# A nanobody against an acidic patch of a Gcp-like protein

The surface covered by this nanobody belonged to a Gcp-like domain-containing protein from a Gammaproteobacteria bacterium. It was made of helices, loops and a short piece of strand, with many aspartates and glutamates set among hydrophobic side chains and exposed backbone.

Target sequence: MKIVSYDGSMQEKSSMSVLLENDIKTETIEHGKKTRPSWETFFKRLHLRHEDLSNIDLFLVCTGPGSSYTAVRSSVSFFKALCTGLDKPLAGISCDELRNYRQKNNGTDNANSIEMINLVKPSIEDYLDSAPSSVNPIHDEEHSFREMNV

Starting nanobody, 126 residues: EVQLLESGGGLVQAGDSLRLSCAASGRTSGIRRNGWFRQAPGKEREFVAAIRKHLGRTYYADSVKGRFTISRDNAKNTVYLQMNSLKPEDTAIYYCAAIVNAPRKSLFGEEVYQYWGQGTQVTVSS

Predicted structure:
Amino acid sequence: MKIVSYDGSMQEKSSMSVLLENDIKTETIEHGKKTRPSWETFFKRLHLRHEDLSNIDLFLVCTGPGSSYTAVRSSVSFFKALCTGLDKPLAGISCDELRNYRQKNNGTDNANSIEMINLVKPSIEDYLDSAPSSVNPIHDEEHSFREMNV
Amino acid sequence: EVQLLESGGGLVQAGDSLRLSCAASGRTSGIRRNGWFRQAPGKEREFVAAIRKHLGRTYYADSVKGRFTISRDNAKNTVYLQMNSLKPEDTAIYYCAAIVNAPRKSLFGEEVYQYWGQGTQVTVSS
């Protein structure tokens, strides 16, 4: 089973992980609000060429809501296009799901991209039919209200 | 839009084998899962078998495990159900079905299948 996961939900931290059978390789990059690394940067650091992406069984993307709605929208759009082009399943994992998973696992320090893989693994069958077109960023009305400075 | 057409049904004796086919036409590139269901007289339609596009994973109802095999020929856009060691209780109308757009937590119940064939009759006599 080969899985790629990406979390861009936070303004100053991004992570991508790849599961190869039983081993997870992860790149976490702390950055400024305006200096978010490209997805290509993560692919290069994880040694994921186009050939390697074509062999991935499942892609995971964080759908938020997080501290950067714009980054969530951008990453969801990118992975929808990538997975449509590769004809691969894409599933969305919400920040609420990640928060609940971490609470049940006593506050682990793993990157979100690692936790997305760990969350999915016990129930992988629930995700293998997930079409890229079904994945959407989660819009937080409370978050949008704060952005309006009311 | 996807159209599904079953074939290969008929009358057989207990212990015989039969192979059903489900040919898909239309926008078939988006099919994520194919399934077979059956409905015996006076009963609700029940799940028989499924095959996923990705990884080719197969799933079977307990009543048919070890006797039935689902397979897919991607070049022909056709799904098969090989039915061996048939029993009178396998008598039913057999339907093929397909999922094109499935939610993340899709179940194996009939309610998630979006496209259905018209069915083919299988009758197993003693």

All structures and binding outcomes here were computed, not measured. Numbering runs sequentially along each chain and follows no antibody scheme. Each round made one edit to the parent sequence, meaning the best design up to that point.

## The loops around target Tyr127, Leu128 and Asp129

In round 1, the binder bearing Leu55Ile was predicted to outperform the parent sequence. In the binder's CDR2, Leu55 had rested against target Met1, Asp57 and Leu128. Isoleucine kept Asp57 and Leu128 but not Met1, and binder Arg32 lost its contact with target Ala131. A side chain branched closer to the backbone may have suited the loop, though the contacts alone did not explain the gain. Ile55 was carried forward.

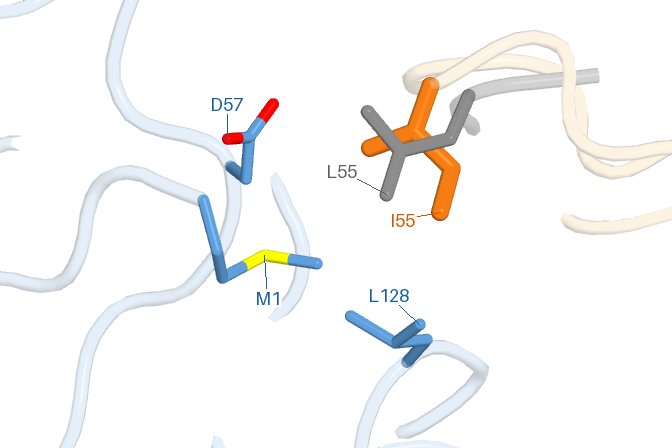
Leu55Ile beside target Met1, Asp57 and Leu128, with the old side chain gray, the new one orange and target residues blue. In every panel, a dashed line is a polar contact in that particular model; the text counts only contacts that most of the models share.

In round 2, predicted binding after Ala102Gly was better than that of the parent sequence. Ala102, in CDR3, had simply leaned on target Asp129, whereas glycine formed a backbone-to-backbone hydrogen bond with it. Removing the methyl group probably let the main chain approach or turn more freely. Packing shifted elsewhere too: binder Ile55 gained target Met1 and Glu125, for example, while binder His54 stopped packing against target Asp87. Gly102 was kept.

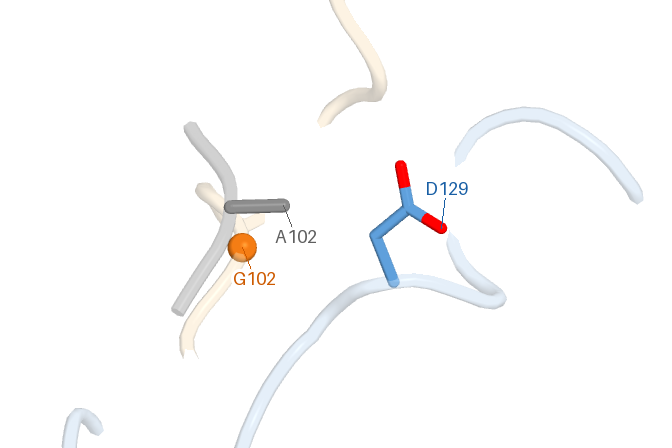
Ala102Gly next to target Asp129.

In round 3, the Arg52Leu variant was modelled as engaging the target far less strongly than the parent sequence did. Arg52, in CDR2, had made a salt bridge to target Asp129, hydrogen-bonded to the backbone of Glu125 and lain against Leu128. With leucine, no reliable complex emerged. Leucine offers neither charge nor a side-chain hydrogen-bond donor, so the polar links probably mattered most. Arg52 stayed.

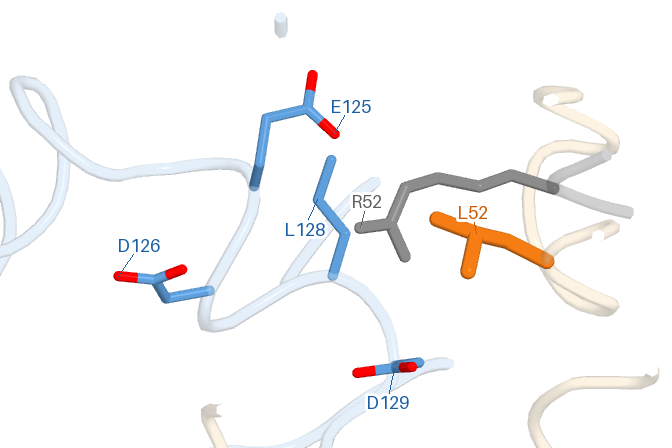
Arg52Leu among target Glu125, Asp126, Leu128 and Asp129.

In round 4, Pro103Ala moved predicted binding sharply downward from the parent sequence. Both proline and alanine at this CDR3 position only grazed target Asp129 and Ser130, so direct contacts did not explain the drop. Among other shifts, binder Lys105 lost target Tyr127, and binder Ile55 lost target Met1 and Glu125. Proline restricts the backbone and may have held the loop in shape. The edit was dropped.

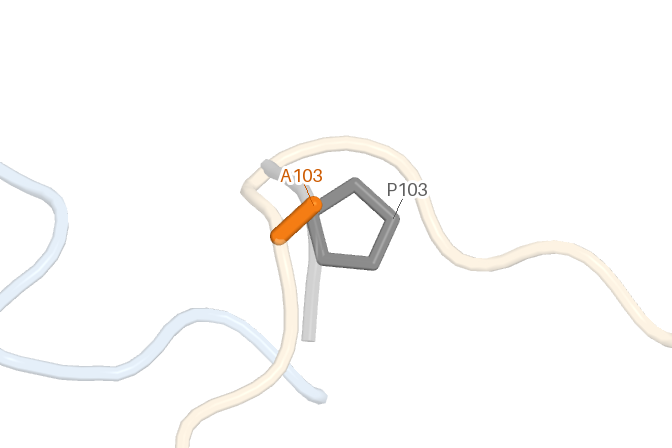
Pro103Ala, with no target residue near enough to be drawn.

In round 5, the binder bearing Arg33Phe was predicted to underperform the parent sequence by a wide margin. Arg33, in CDR1, had formed a salt bridge with target Asp129, and the variant could not be placed with confidence. An aromatic ring is a poor partner for a carboxylate, which suggests that this position needed its charge. Arg33 was retained.

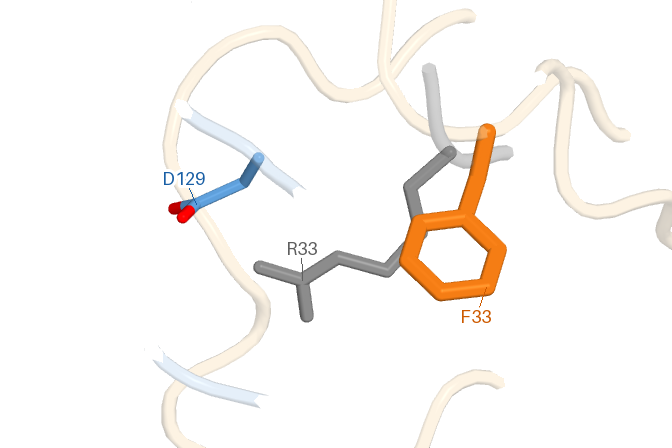
Arg33Phe beside target Asp129.

In round 6, computed binding after Arg104Tyr was far worse than that of the parent sequence. Arg104, in CDR3, had paired with target Glu97, hydrogen-bonded to the backbone of Gly92 and packed against Ala91 and Tyr127. The variant had no dependable binding mode. Tyrosine can pack and donate a hydrogen bond, but its rigid, neutral ring apparently could not replace a flexible chain with a charged tip. The parent sequence stood.

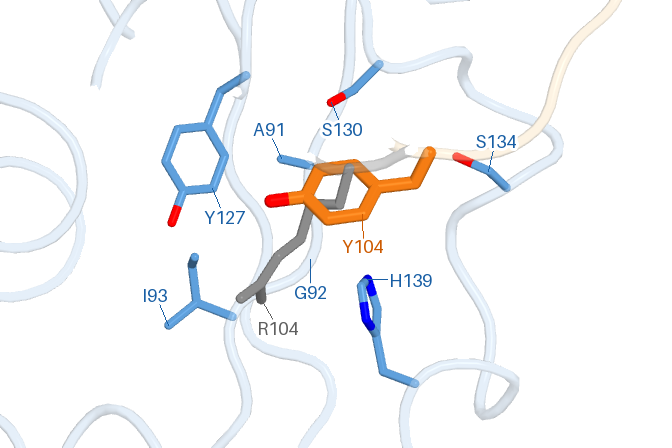
Arg104Tyr with nearby target residues including Ala91, Gly92, Ile93 and Tyr127.

## The flanks at target Asp87, Asp57 and Glu125

In round 7, the Arg32Val variant was predicted to engage the target less strongly than the parent sequence did. Arg32, in CDR1, had made a salt bridge to target Asp87 and a hydrogen bond to the backbone of Lys88, while touching Lys88 and Asp129. Valine lay against target Asp129 and Ala131 instead. New contacts elsewhere, including a hydrogen bond from binder Asn101 to target Ser134, seemingly did not repay the loss of arginine's reach and charge. The edit was discarded.

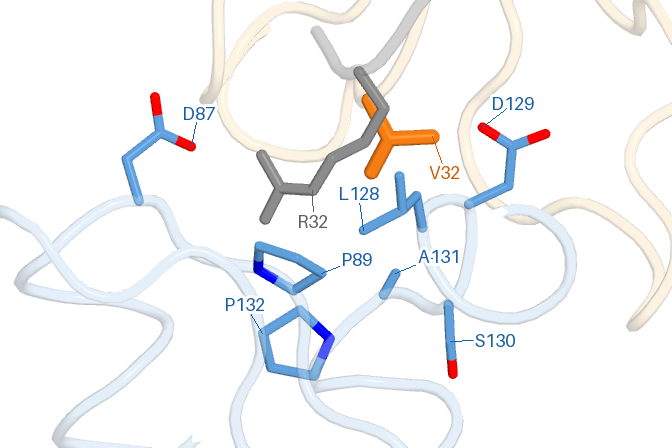
Arg32Val with target residues including Asp87, Pro89, Asp129 and Ala131.

In round 8, Ile55Lys moved modelled binding downward relative to the parent sequence. Ile55 had nestled against target Met1, Glu125 and Leu128, whereas lysine merely brushed Asp57. Binder His54 picked up contacts with target Met1 and Asp57, but the lysine itself formed no salt bridge. Even on an acidic surface, this position appeared to favor hydrophobic packing over added positive charge. Ile55 remained.

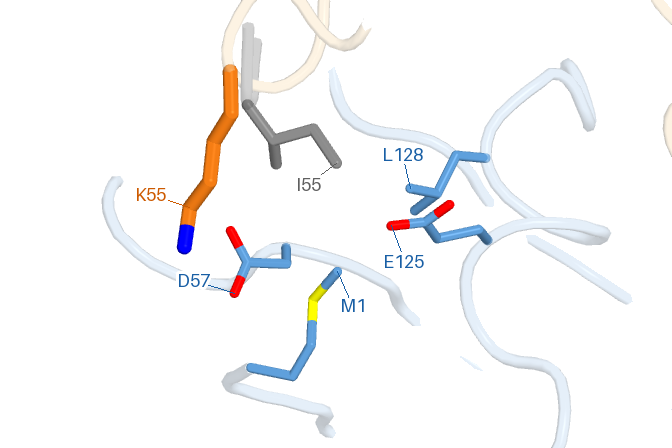
Ile55Lys near target Met1, Asp57, Glu125 and Leu128.

In round 9, the binder bearing Arg57Tyr outperformed the parent sequence in the prediction. Arg57, in CDR2, had both packed against target Glu125 and formed a salt bridge with it, and tyrosine kept only the packing. Binder Tyr59 gained packing on that glutamate, while binder Asn101 and Lys105 gained hydrogen bonds to the backbones of target Ala131 and Asp126, respectively. Some packing was lost at binder Ile55, Arg104 and Lys105. Exposed salt bridges often contribute little, and the ring may have helped the loops seat better. Tyr57 joined the parent sequence.

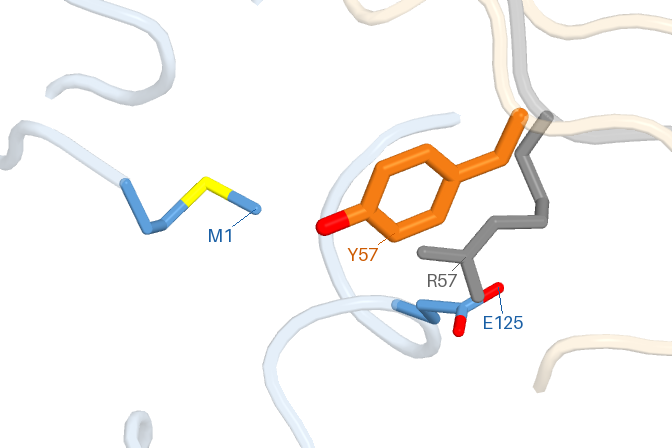
Arg57Tyr beside target Met1 and Glu125.

## CDR3 and its reach toward target Gly92 and Glu97

In round 10, predicted binding after Pro103Lys was much worse than that of the parent sequence. The proline now only skimmed target Asp126, yet replacing it left no trustworthy complex. Since alanine had also fared badly, proline's effect on loop shape was a likelier explanation than any direct contact. Pro103 was kept.

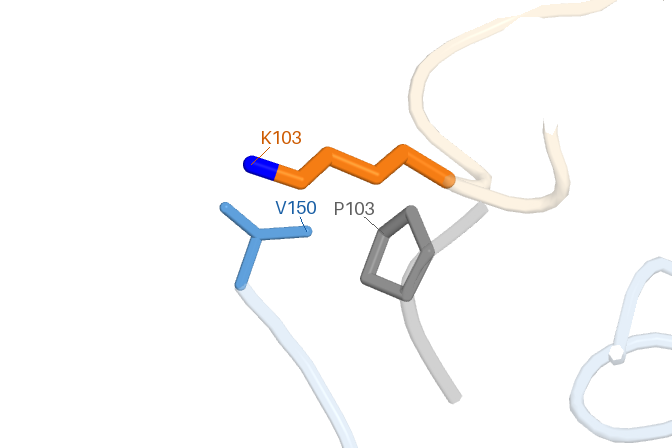
Pro103Lys with target Val150.

In round 11, the Arg104Asn variant was computed to engage the target far less strongly than the parent sequence did. Arginine had still linked target Gly92, Glu97 and Tyr127, and the variant found no convincing placement. Asparagine can form hydrogen bonds, but it is neutral and was probably too short to span these partners. The edit was not kept.

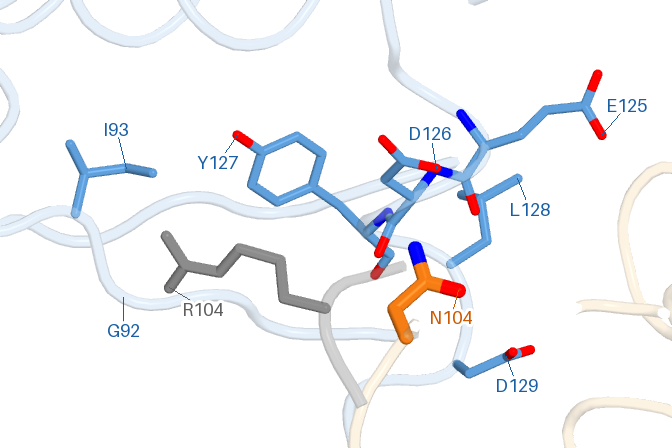
Arg104Asn laid onto the parent's pose, with target residues including Gly92, Ile93, Asp126 and Tyr127.

In round 12, Arg104Ser sent predicted binding steeply downward from the parent sequence. The binder's position on the target became uncertain. A small hydroxyl could not reproduce the salt bridge to target Glu97 and presumably offered little surface to Tyr127. Arg104 stayed.

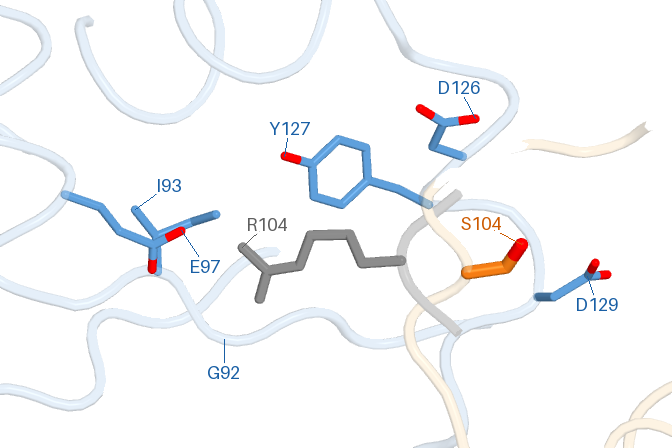
Arg104Ser with target residues including Gly92, Glu97 and Tyr127.

In round 13, the binder bearing Arg104Gly was predicted to fall far short of the parent sequence. The side chain that had reached target Glu97 was gone entirely, and no reliable pose resulted. With aromatic, polar and minimal replacements all faring poorly, the site seemed to need arginine's length and charge together. The parent sequence was unchanged.

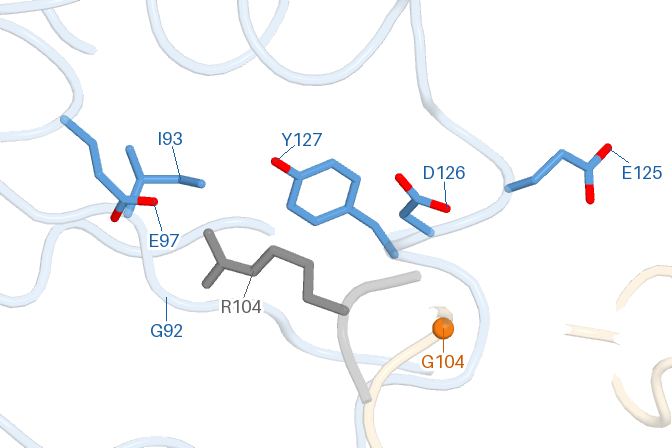
Arg104Gly with target residues including Gly92, Ile93, Glu97 and Tyr127.

## The backbone of target Asp129 and the rim near Asp87

In round 14, modelled binding after Gly102Leu was far worse than that of the parent sequence. Gly102 had hydrogen-bonded to target Asp129, main chain to main chain, and the variant could not be positioned reliably. Such a close approach probably left no room for leucine. The edit was dropped.

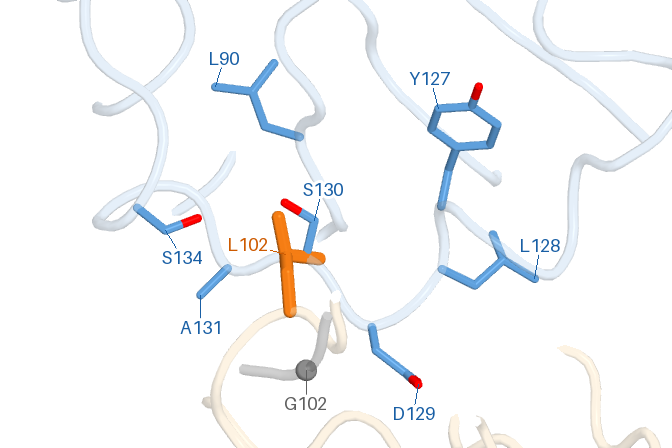
Gly102Leu laid onto the parent's pose, with target residues including Tyr127, Leu128, Asp129 and Ser130.

In round 15, the Gly102His variant was predicted to engage the target much less strongly than the parent sequence did. Histidine can in principle hydrogen-bond to an aspartate, but no credible complex formed. Its ring may have obstructed the backbone pairing with target Asp129, regardless of polarity. Gly102 remained.

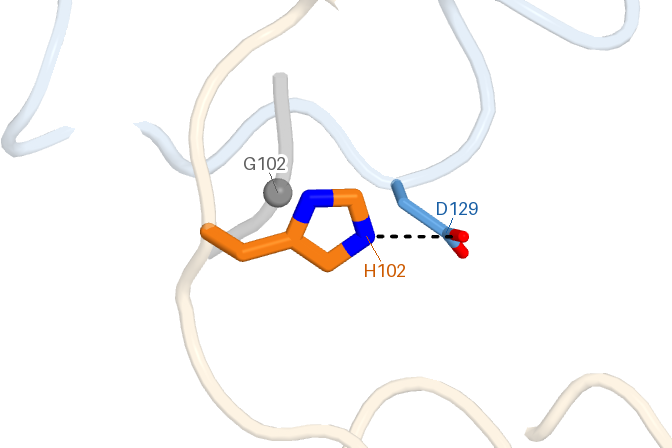
Gly102His next to target Asp129.

In round 16, Gly102Ala moved computed binding far downward relative to the parent sequence. Adding only a methyl group beside the backbone bond to target Asp129 left no well-defined pose. This agreed in direction with round 2, although the early designs had been placed on the target with Ala102 present. The cost may have depended on the rest of the sequence, which now included Tyr57, but the contacts did not establish this. Glycine was kept.

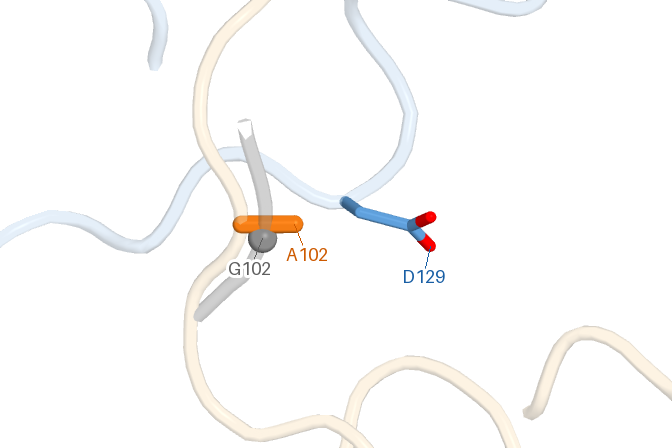
Gly102Ala next to target Asp129.

In round 17, the binder bearing Ser29Thr was predicted to underperform the parent sequence greatly. Ser29, in CDR1, had made only glancing contact with target Asp87, yet the threonine variant had no reliable placement. The contacts did not explain so large an effect from so small an edit. Ser29 was retained.

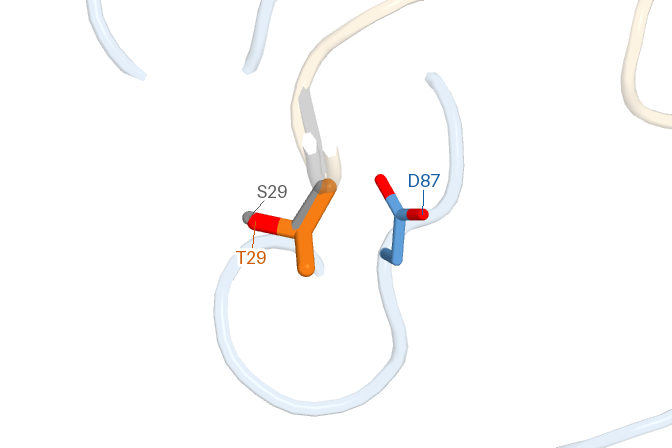
Ser29Thr laid onto the parent's pose, near target Asp87.

## The interface as a whole

The best design came from round 9 and carried Leu55Ile + Arg57Tyr + Ala102Gly. It was predicted to bind far better than the starting nanobody, with moderate confidence in the modelled interface.

Final sequence: EVQLLESGGGLVQAGDSLRLSCAASGRTSGIRRNGWFRQAPGKEREFVAAIRKHIGYTYYADSVKGRFTISRDNAKNTVYLQMNSLKPEDTAIYYCAAIVNGPRKSLFGEEVYQYWGQGTQVTVSS

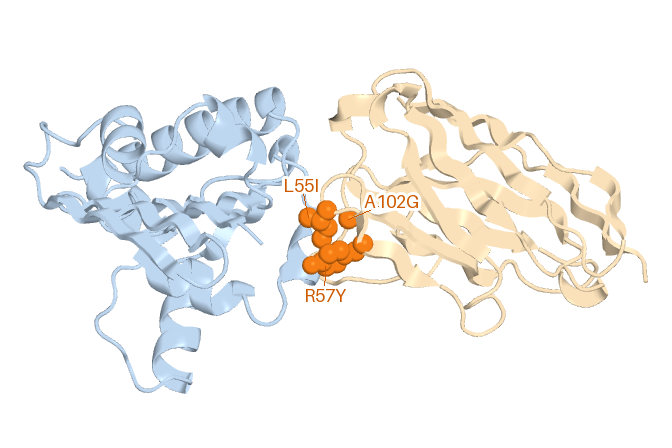
The whole final complex, with the target pale blue, the binder pale orange and side chains that differ from the start as orange spheres.

The predictions favored arginine at binder positions that met the target's carboxylates: Arg104 at target Glu97 and the Gly92 backbone, Arg52 at Glu125 and Asp129, Arg33 at Asp129 and, less decisively, Arg32 at Asp87. Every neutral replacement tried at these positions lowered predicted binding. In CDR3, they also favored Gly102 for backbone pairing with target Asp129, and Pro103, probably for loop shape.

Positive charge was not preferred everywhere. Binder position 55 did best with hydrophobic isoleucine against target Leu128, and position 57 with aromatic tyrosine against target Glu125. The predictions argued against lysine at binder position 55, against adding a side chain at 102, and against assuming that residues with little contact, such as binder Pro103 and Ser29, were free to change.